User: Which surface of this target, a putative phage-related protein from bacteria, does the nanobody cover?

Target: MKLITFHPKALAFIRDQSPTLKREIGEALRDLQKGISIGLPLSRPMPSVAAGAFELRVRSATTTARVFYFIKLADTILVFHGFQKKTQKTPAHKLALGQRRLQEMVDGIG

Starting nanobody: EVQLVESGGGLVQPGGSLRLSCAASGRTSSTNRMGWYRQAPGKGRELVAGIFVKFDTIGYADSVKGRFTISRDNAKNTLYLQMNSLRPEDTAVYYCAFWKILRLGGKYDVYDYWGQGTLVTVSS

Computed backbone of the complex, before any changes:
């Protein structure tokens, strides 16, 4: 069983999702904690954010929730970003925000 | 370099308690994660308890929840594991470990540091 840690903004995003999306996101994260691999189409690598970063893509009837997680730290899953997307391409500013949020979690100043 | 030294292991009867300490020295600033692991004879090393420092997020293995408490003293650079209600299946070598994530040239490199371990034996 792996430890899971949320960036506060990622947790807030997940808590704002519909009950159906929250359940689907939660099930995917629990599978990751158990060491179950998640691949396409539900998850994909995000090397543009960082090596070891991935994106969960959870659909509802009207939107797709995108949740970024990082697994390069042994036995730990860092959930660091989330947003809803109505188009296929992720805008550059959403990627940049994801990069900043991962940096905020891993820069151990203090 | 980070150097880690565990202490506090020993022989204890079932239902007893022990407190493990992990003294850290060297370049301990910017540590991202600290944790306790254990390895029973003939088994793999498993996570017992961990802290992710940035948000003080604490997690426990299901087998120890409610019995073990991880804590730290930043002034002493020491990580603790309070183990209560010990059971024979808790018998193992216990290790502390620290992880740093460093961002170099836009990449995240992970460095891990381990102590040599302290033996805990729970037996009647």
């Amino acid at each position: 069983m792996k430890l899971i840690t949320f960036h506060p903004k990622a947790l807030a995003f997940i808590r704002d999702q519909s009950p159906t999306l929250k359940r689907e996101i939660g099930e995917a994260l629990r599978d990751l904690q158990k060491g179950i691999s998640i691949g396409l189409p539900l998850s994909r690598p995000m090397p543009s954010v960082a090596a070891g970063a991935f994106e969960l893509r959870v659909r509802s009837a009207t939107t797709t929730a995108r949740v970024f997680y990082f697994i390069k730290l042994a036995d730990t899953i860092l959930v660091f970003h989330g947003f809803q997307k109505k188009t296929q391409k992720t805008p550059a500013h959403k990627l940049a925000l994801g990069q900043r949020r991962l940096q905020e979690m891993v820069d151990g100043i203090g | 370099e980070v150097q880690l030294v565990e202490s506090g292991g020993g022989l204890v009867q079932p239902g007893g308690s022990l407190r493990l300490s992990c003294a850290a020295s060297g370049r301990t600033s910017s540590t991202n994660r600290m944790g306790w692991y254990r390895q029973a004879p003939g088994k793999g090393r498993e996570l017992v308890a961990g802290i992710f420092v940035k948000f003080d997020t604490i997690g426990y293995a299901d087998s120890v929840k409610g019995r073990f408490t991880i804590s730290r003293d930043n002034a002493k650079n020491t990580l603790y594991l309070q183990m209560n209600s010990l059971r024979p299946e808790d018998t193992a070598v216990y290790y502390c470990a620290f992880w740093k994530i460093l961002r170099l040239g836009g990449k995240y490199d992970v460095y891990d540091y381990w102590g040599q371990g302290t033996l805990v034996t729970v037996s009647s």

Advisor: It covers a largely hydrophobic patch formed by the target's strand residues L3, T5, F70 and L78, the K72–D75 loop, and a helix bearing L102, M105 and V106. Binder F52 and F55 in CDR2 lie against target M105, while I101 and Y108 in CDR3 meet target V106. From the framework, binder Y37 hydrogen-bonds to target D75.

Numbering runs sequentially along each chain, not by an antibody scheme. All structures and outcomes here are computed, and none is measured.

User: What happens with F55→Y in CDR2, plus Y108→D and V110→E in CDR3?

Advisor: The variant underperforms the start by far in silico, with no reliable placement. Binder F55 originally touches target H7, P8 and M105, and Y108 covers target A50, F70, L102 and V106. Aspartate probably suits that greasy patch poorly, though the changes cannot be separated.

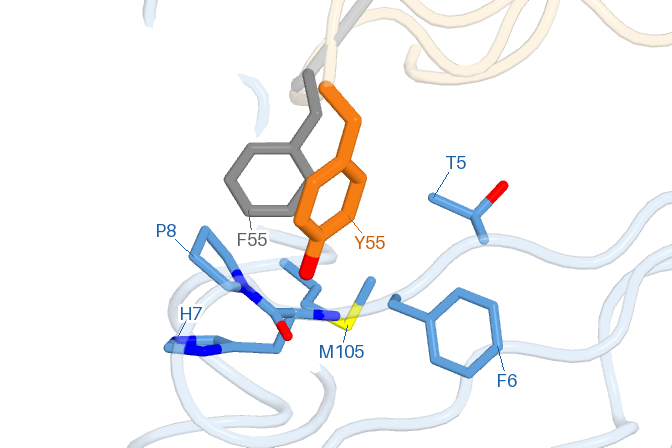
F55→Y overlaid on the earlier pose near target H7, P8 and M105, with the old side chain gray, the new one orange and target residues blue. These views use one predicted model apiece and draw its polar contacts as dashes; the text follows the consensus of the predictions, so the two can differ.

User: What about T57→H in CDR2, with I101→R and R103→Y in CDR3?

Advisor: In silico, this falls far below the start, and its position is uncertain. Binder T57 rests on target T5, and R103 only grazes target Q103. One suspect is the charge replacing I101, which sits against the nonpolar target L73 and V106.

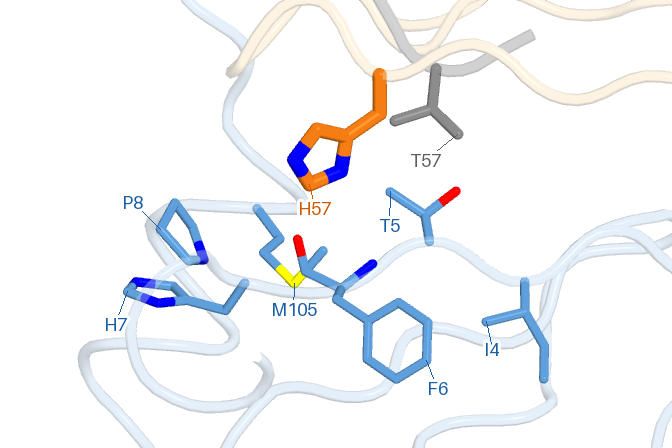
T57→H beside target T5, F6 and H7.

User: And K54→R with G59→A, both in CDR2?

Advisor: The pair underperforms heavily in silico, without a dependable pose. Binder K54 hydrogen-bonds to the backbone of target E104 and leans on M105, while G59 skims target L3. Both replacements add bulk, but the contacts don't identify a cause.

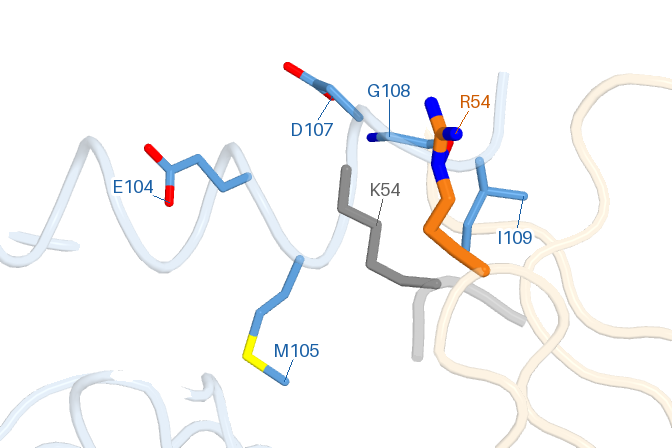
K54→R near target E104, M105 and D107.

User: How do the CDR3 changes I101→L, G106→N and V110→P fare?

Advisor: They outperform the start in silico, making this the current lead. Binder L101 keeps target L73 and V106 and adds F70. Where glycine had no stable contact, N106 meets target A50 and hydrogen-bonds to the backbones of P47 and A51. P110 eases away from target K72.

Elsewhere, binder R103 gains a salt bridge to target D107, and K54 loses its packing against M105. Fuller hydrophobic coverage and new polar bonds may both help, but no change earns the credit alone.

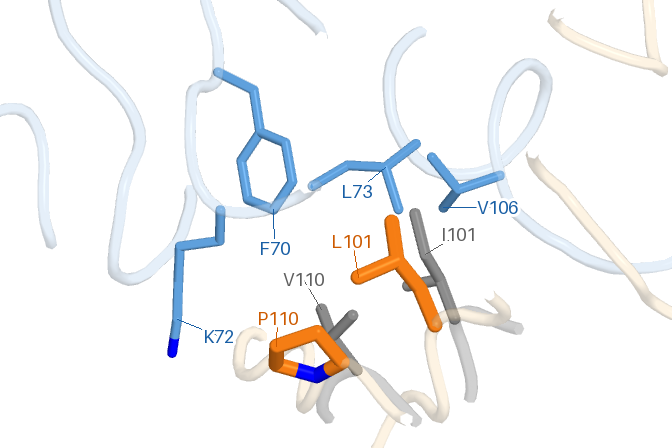
I101→L and V110→P with target F70, K72, L73 and V106.

User: What does W99→H in CDR3 do?

Advisor: Histidine outperforms tryptophan in silico and joins the current lead. The smaller ring keeps target A74 but gives up L73, and binder R33 gains a hydrogen bond to the A74 backbone. It may leave the target loop room to settle against R33.

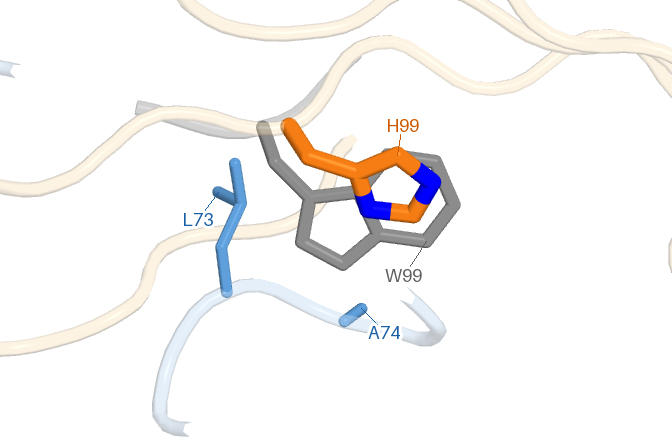
W99→H beside target L73 and A74.

User: Suppose CDR3 takes L101→Y and Y108→R.

Advisor: That underperforms severely in silico, with no trustworthy arrangement. Binder L101 and Y108 both press against target F70 and V106 in the current lead. A larger ring and a positive charge could each disturb this shared hydrophobic surface.

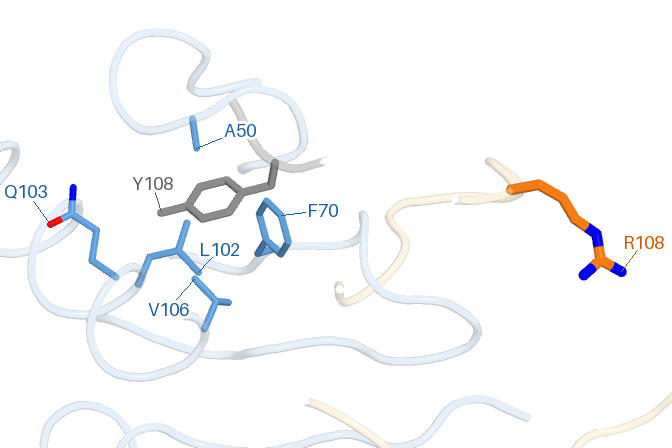
Y108→R overlaid on the earlier pose near target A50, F70, L102 and V106.

User: How about R103→G, Y108→V and P110→V in CDR3?

Advisor: The variant underperforms by a wide margin in silico. Glycine gives up the salt bridge to target D107. Binder V108 retains only target F70, losing A50, L102, V106 and the backbone bond to K72. V110 regains packing against target K72, apparently too little compensation.

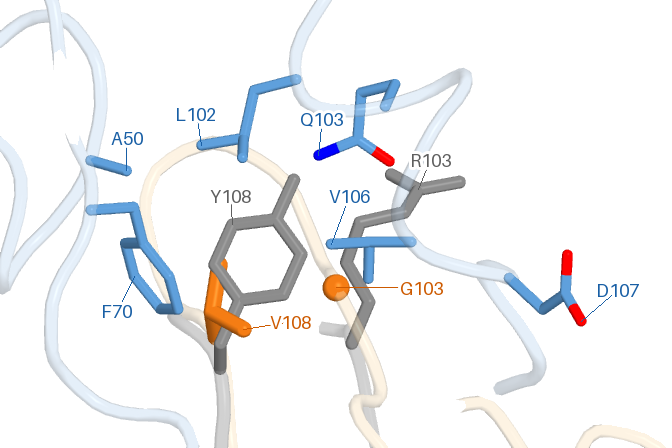
Y108→V and R103→G with target F70, L102, V106 and D107.

User: What comes of K100→L, R103→Y and N106→L, also in CDR3?

Advisor: A steep underperformance in silico, and no convincing pose. Binder K100 only brushes target L73, while N106 rests against target A50. Tyrosine cannot reproduce the salt bridge from R103 to target D107, which may contribute.

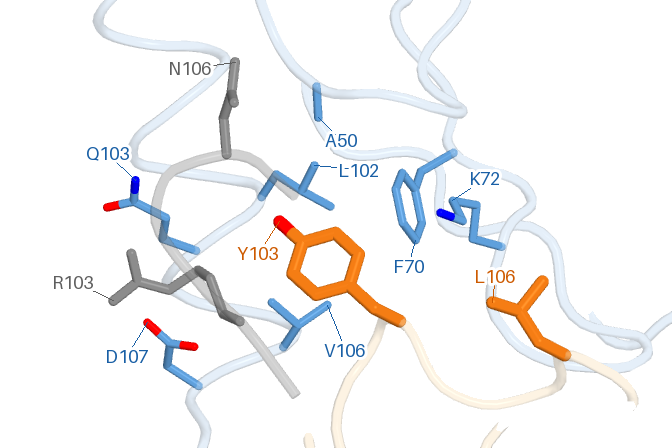
R103→Y and N106→L overlaid on the earlier pose near target A50, Q103 and D107.

User: And N32→W in CDR1, G50→I in CDR2 and R103→Q in CDR3?

Advisor: Together they greatly underperform the current lead in silico. Binder W32 touches target L73, L78 and V106 but loses asparagine's bond to the V106 backbone. I50 scarcely reaches target L3, and neutral Q103 forfeits the salt bridge to target D107.

CDR1 also rearranges. Binder S30 and T31 bond to the backbone of target I109, and R33 trades its L3, L73 and A74 contacts for a salt bridge with D75. These gains seem not to offset the losses.

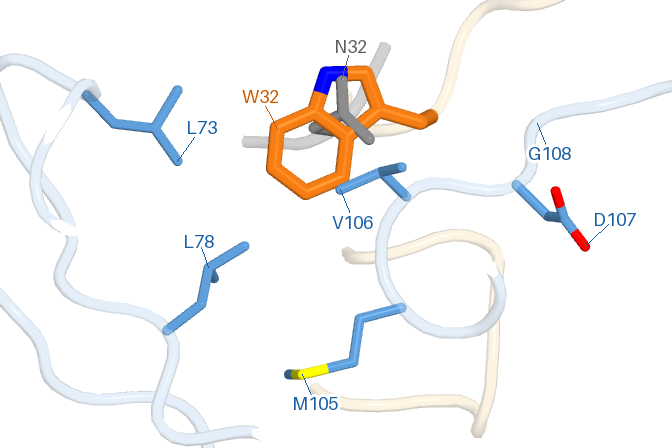
N32→W among target L73, L78, M105 and V106.

User: What about N32→Q in CDR1 with T57→I in CDR2?

Advisor: In silico this underperforms sharply, and the complex is poorly defined. Glutamine's extra length might misplace the amide that binder N32 offers to the backbone of target V106. Isoleucine also removes a hydroxyl beside target T5, so either could be responsible.

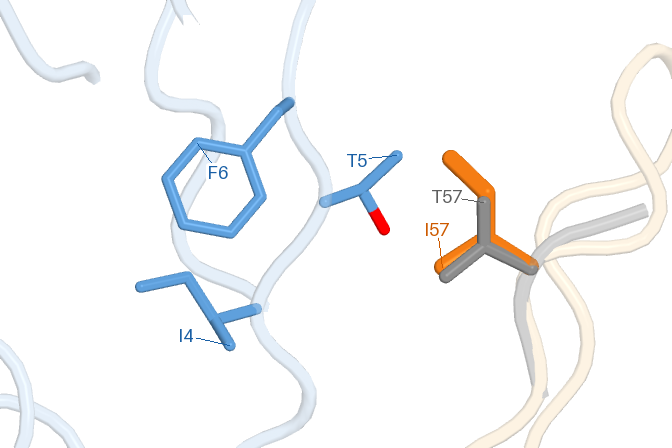
T57→I overlaid on the earlier pose beside target I4, T5 and F6.

User: How does CDR3 take L101→S, Y108→H and P110→V?

Advisor: The variant underperforms markedly in silico and has no reliable pose. Binder P110 has little contact to lose at target K72. The likelier cost is putting smaller, more polar side chains where L101 and Y108 cover target F70 and V106.

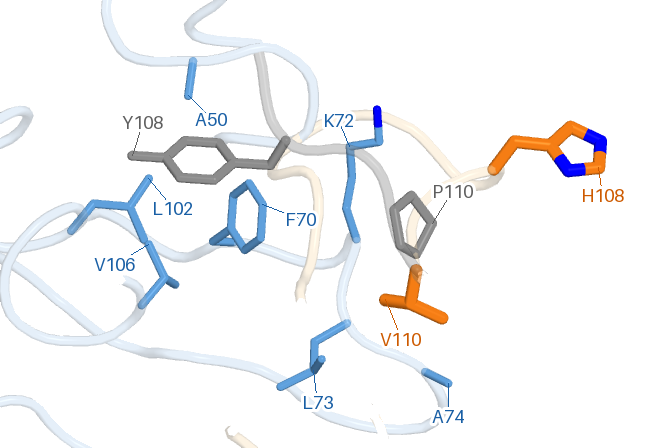
Y108→H and P110→V overlaid on the earlier pose near target F70, K72 and V106.

User: What happens with R33→W in CDR1 and L101→M in CDR3?

Advisor: They perform about level with the current lead in silico and are not carried forward. Binder M101 keeps leucine's partners, target F70, K72, L73 and V106, as might be expected of a flexible hydrophobic side chain. W33 lies against target L3, A74, D75 and T76, perhaps making up for arginine's lost hydrogen bonds.

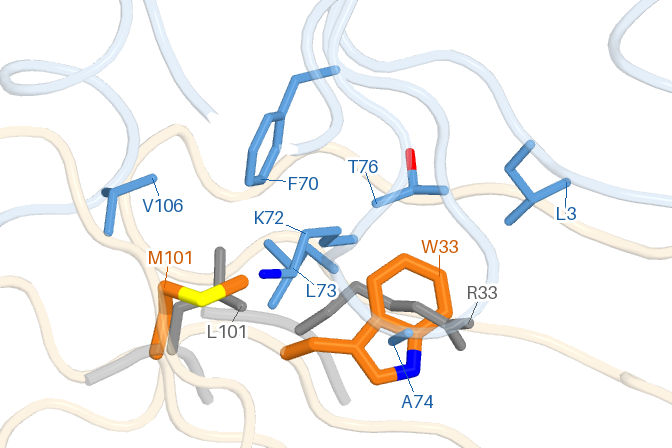
R33→W and L101→M with target L3, F70, L73, T76 and V106.

User: And K100→R alone, in CDR3?

Advisor: It underperforms by a large margin in silico. Lysine's faint contact with target L73 disappears, and binder R103 loses its packing against target D107. These small shifts don't explain such a drop.

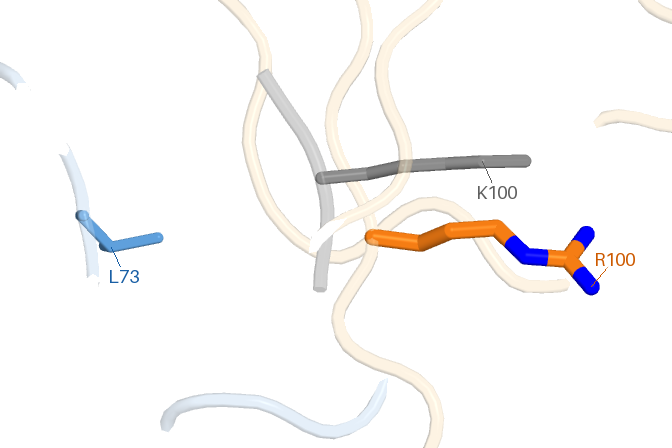
K100→R near target L73.

User: What if K100→R comes with T57→N in CDR2?

Advisor: This combination outperforms the current lead in silico, and both changes are carried forward. Binder N57 still rests on target T5, and R100 just grazes L73. The gains lie elsewhere: binder K54 bonds to the backbone of target D107, while binder N106 meets target Q99 and hydrogen-bonds to Q103.

Adding N57 reverses the result of R100 alone, although its own contact doesn't reveal why. N57 is untested without R100.

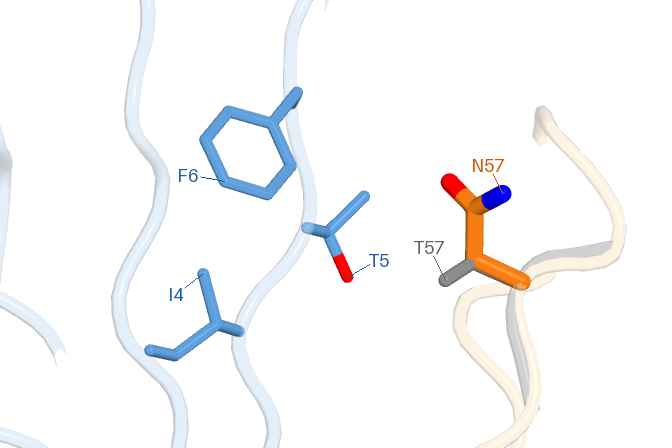
T57→N beside target I4, T5 and F6.

User: How do R103→K and N106→L in CDR3 compare?

Advisor: They underperform substantially in silico. Binder K103 stays positive but bonds to target Q103 and loses the D107 salt bridge. L106 touches target S48 and Q99 and makes a backbone bond with A51, yet lacks the amide to bond with Q103. Binder Y108 also loses its bond to the backbone of target Q103, bonding to the side chain instead. The original polar arrangement seems to suit this helix better.

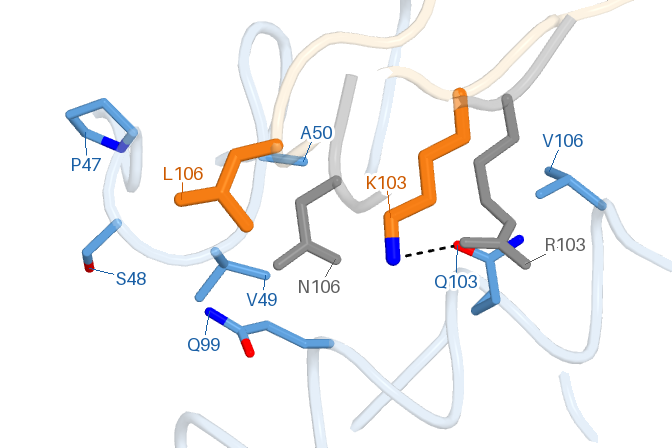
N106→L and R103→K with target S48, Q99 and Q103.

User: What about G105→L and P110→Y in CDR3?

Advisor: The current lead outperforms this variant in silico. Binder L105 hardly touches target Q103, much like glycine. Y110 reaches target L73 and A74, but binder R33 loses L73 and H99 loses A74, suggesting that the ring displaces its neighbors. Y108's bond to the backbone of target Q103 also goes.

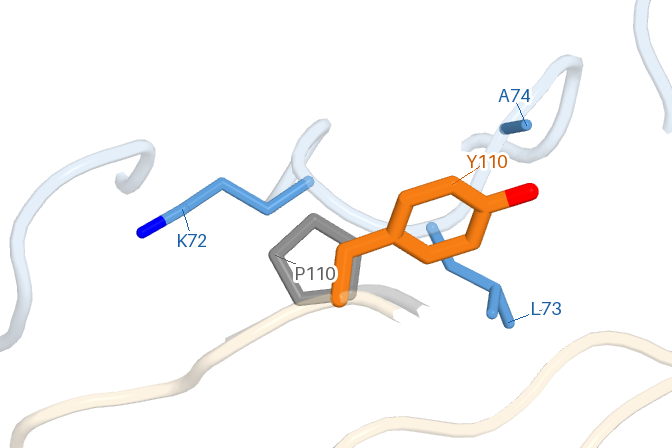
P110→Y beside target K72, L73 and A74.

User: And R33→V in CDR1 with H99→Y in CDR3?

Advisor: The pair underperforms in silico. Binder V33 touches target L73 and T76 but loses L3 and the hydrogen bonds to A74 and T76. Y99 adds target L73, as tryptophan had, while L101 loses target K72 and Y108 loses its bond to the Q103 backbone. Valine may be too short to replace arginine's bonds with packing, though tyrosine could share the blame.

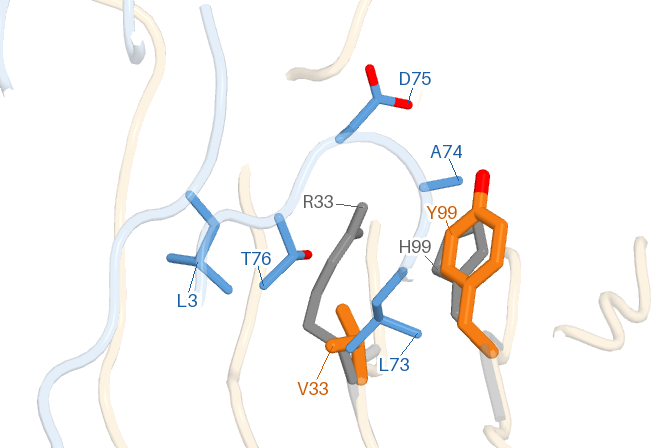
R33→V and H99→Y with target L3, L73, A74 and T76.

User: What do G59→A in CDR2 and D112→S in CDR3 do?

Advisor: In silico, they underperform by a long way. Binder A59 sits more firmly against target L3, and S112 loses a faint contact with A74. Farther off, K54 loses its bond to target D107, and N106 loses target Q99 and Q103. The added methyl might shift the binder, but neither variant containing A59 tests it alone.

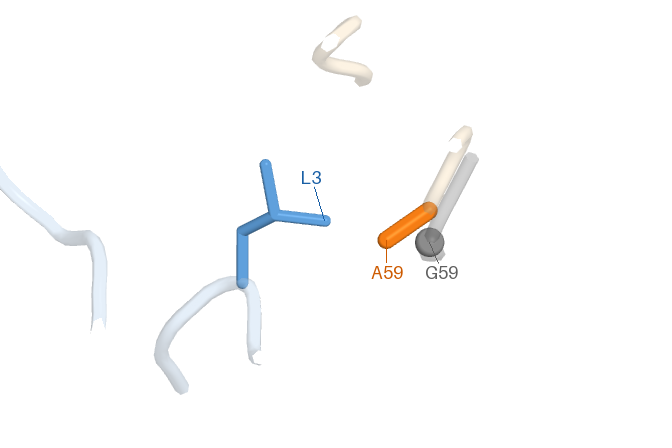
G59→A beside target L3.

User: Which design comes out best overall?

Advisor: The one carrying T57→N, W99→H, K100→R, I101→L, G106→N and V110→P. It far outperforms the start in silico, and its interface is predicted with confidence.

Final nanobody: EVQLVESGGGLVQPGGSLRLSCAASGRTSSTNRMGWYRQAPGKGRELVAGIFVKFDNIGYADSVKGRFTISRDNAKNTLYLQMNSLRPEDTAVYYCAFHRLLRLGNKYDPYDYWGQGTLVTVSS

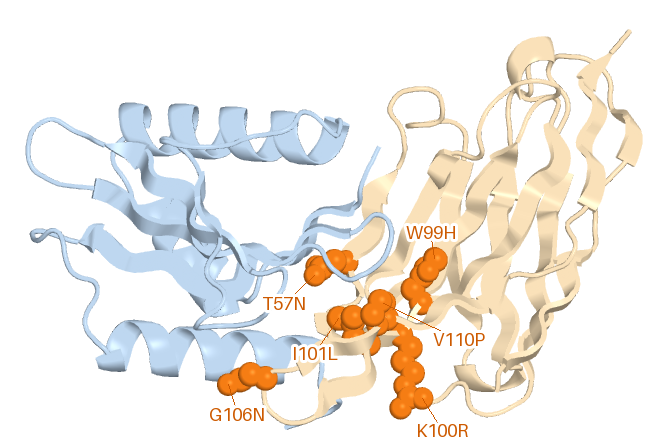
The whole final complex, with the target pale blue, the binder pale orange and side chains that differ from the start as orange spheres.

User: So what does this target want from a binder?

Advisor: The predictions favor a hydrophobic center with well-placed polar bonds around it. Binder Y108 and leucine, or perhaps methionine, at 101 cover target F70 and V106. Binder F52 and F55 cover target T5 and M105, though F52 is never varied.

Around them, the predictions favor binder R103 for its salt bridge to target D107, N106 for its bond to target Q103, and N32 and K54 for bonds to the backbone around the helix's end. At the target's K72–D75 loop, they favor histidine over tryptophan at binder 99, with R33 and Y37 supplying hydrogen bonds. Tryptophan at 33 appears tolerated alongside M101, and R100 is favored only together with N57.

Variants that put charged or small polar residues at binder 101 or 108, replace R103 or N32, or add bulk at 59 or 110 are all predicted to do worse. Those changes come in groups, so the warning is firmer for the combinations than for any single residue.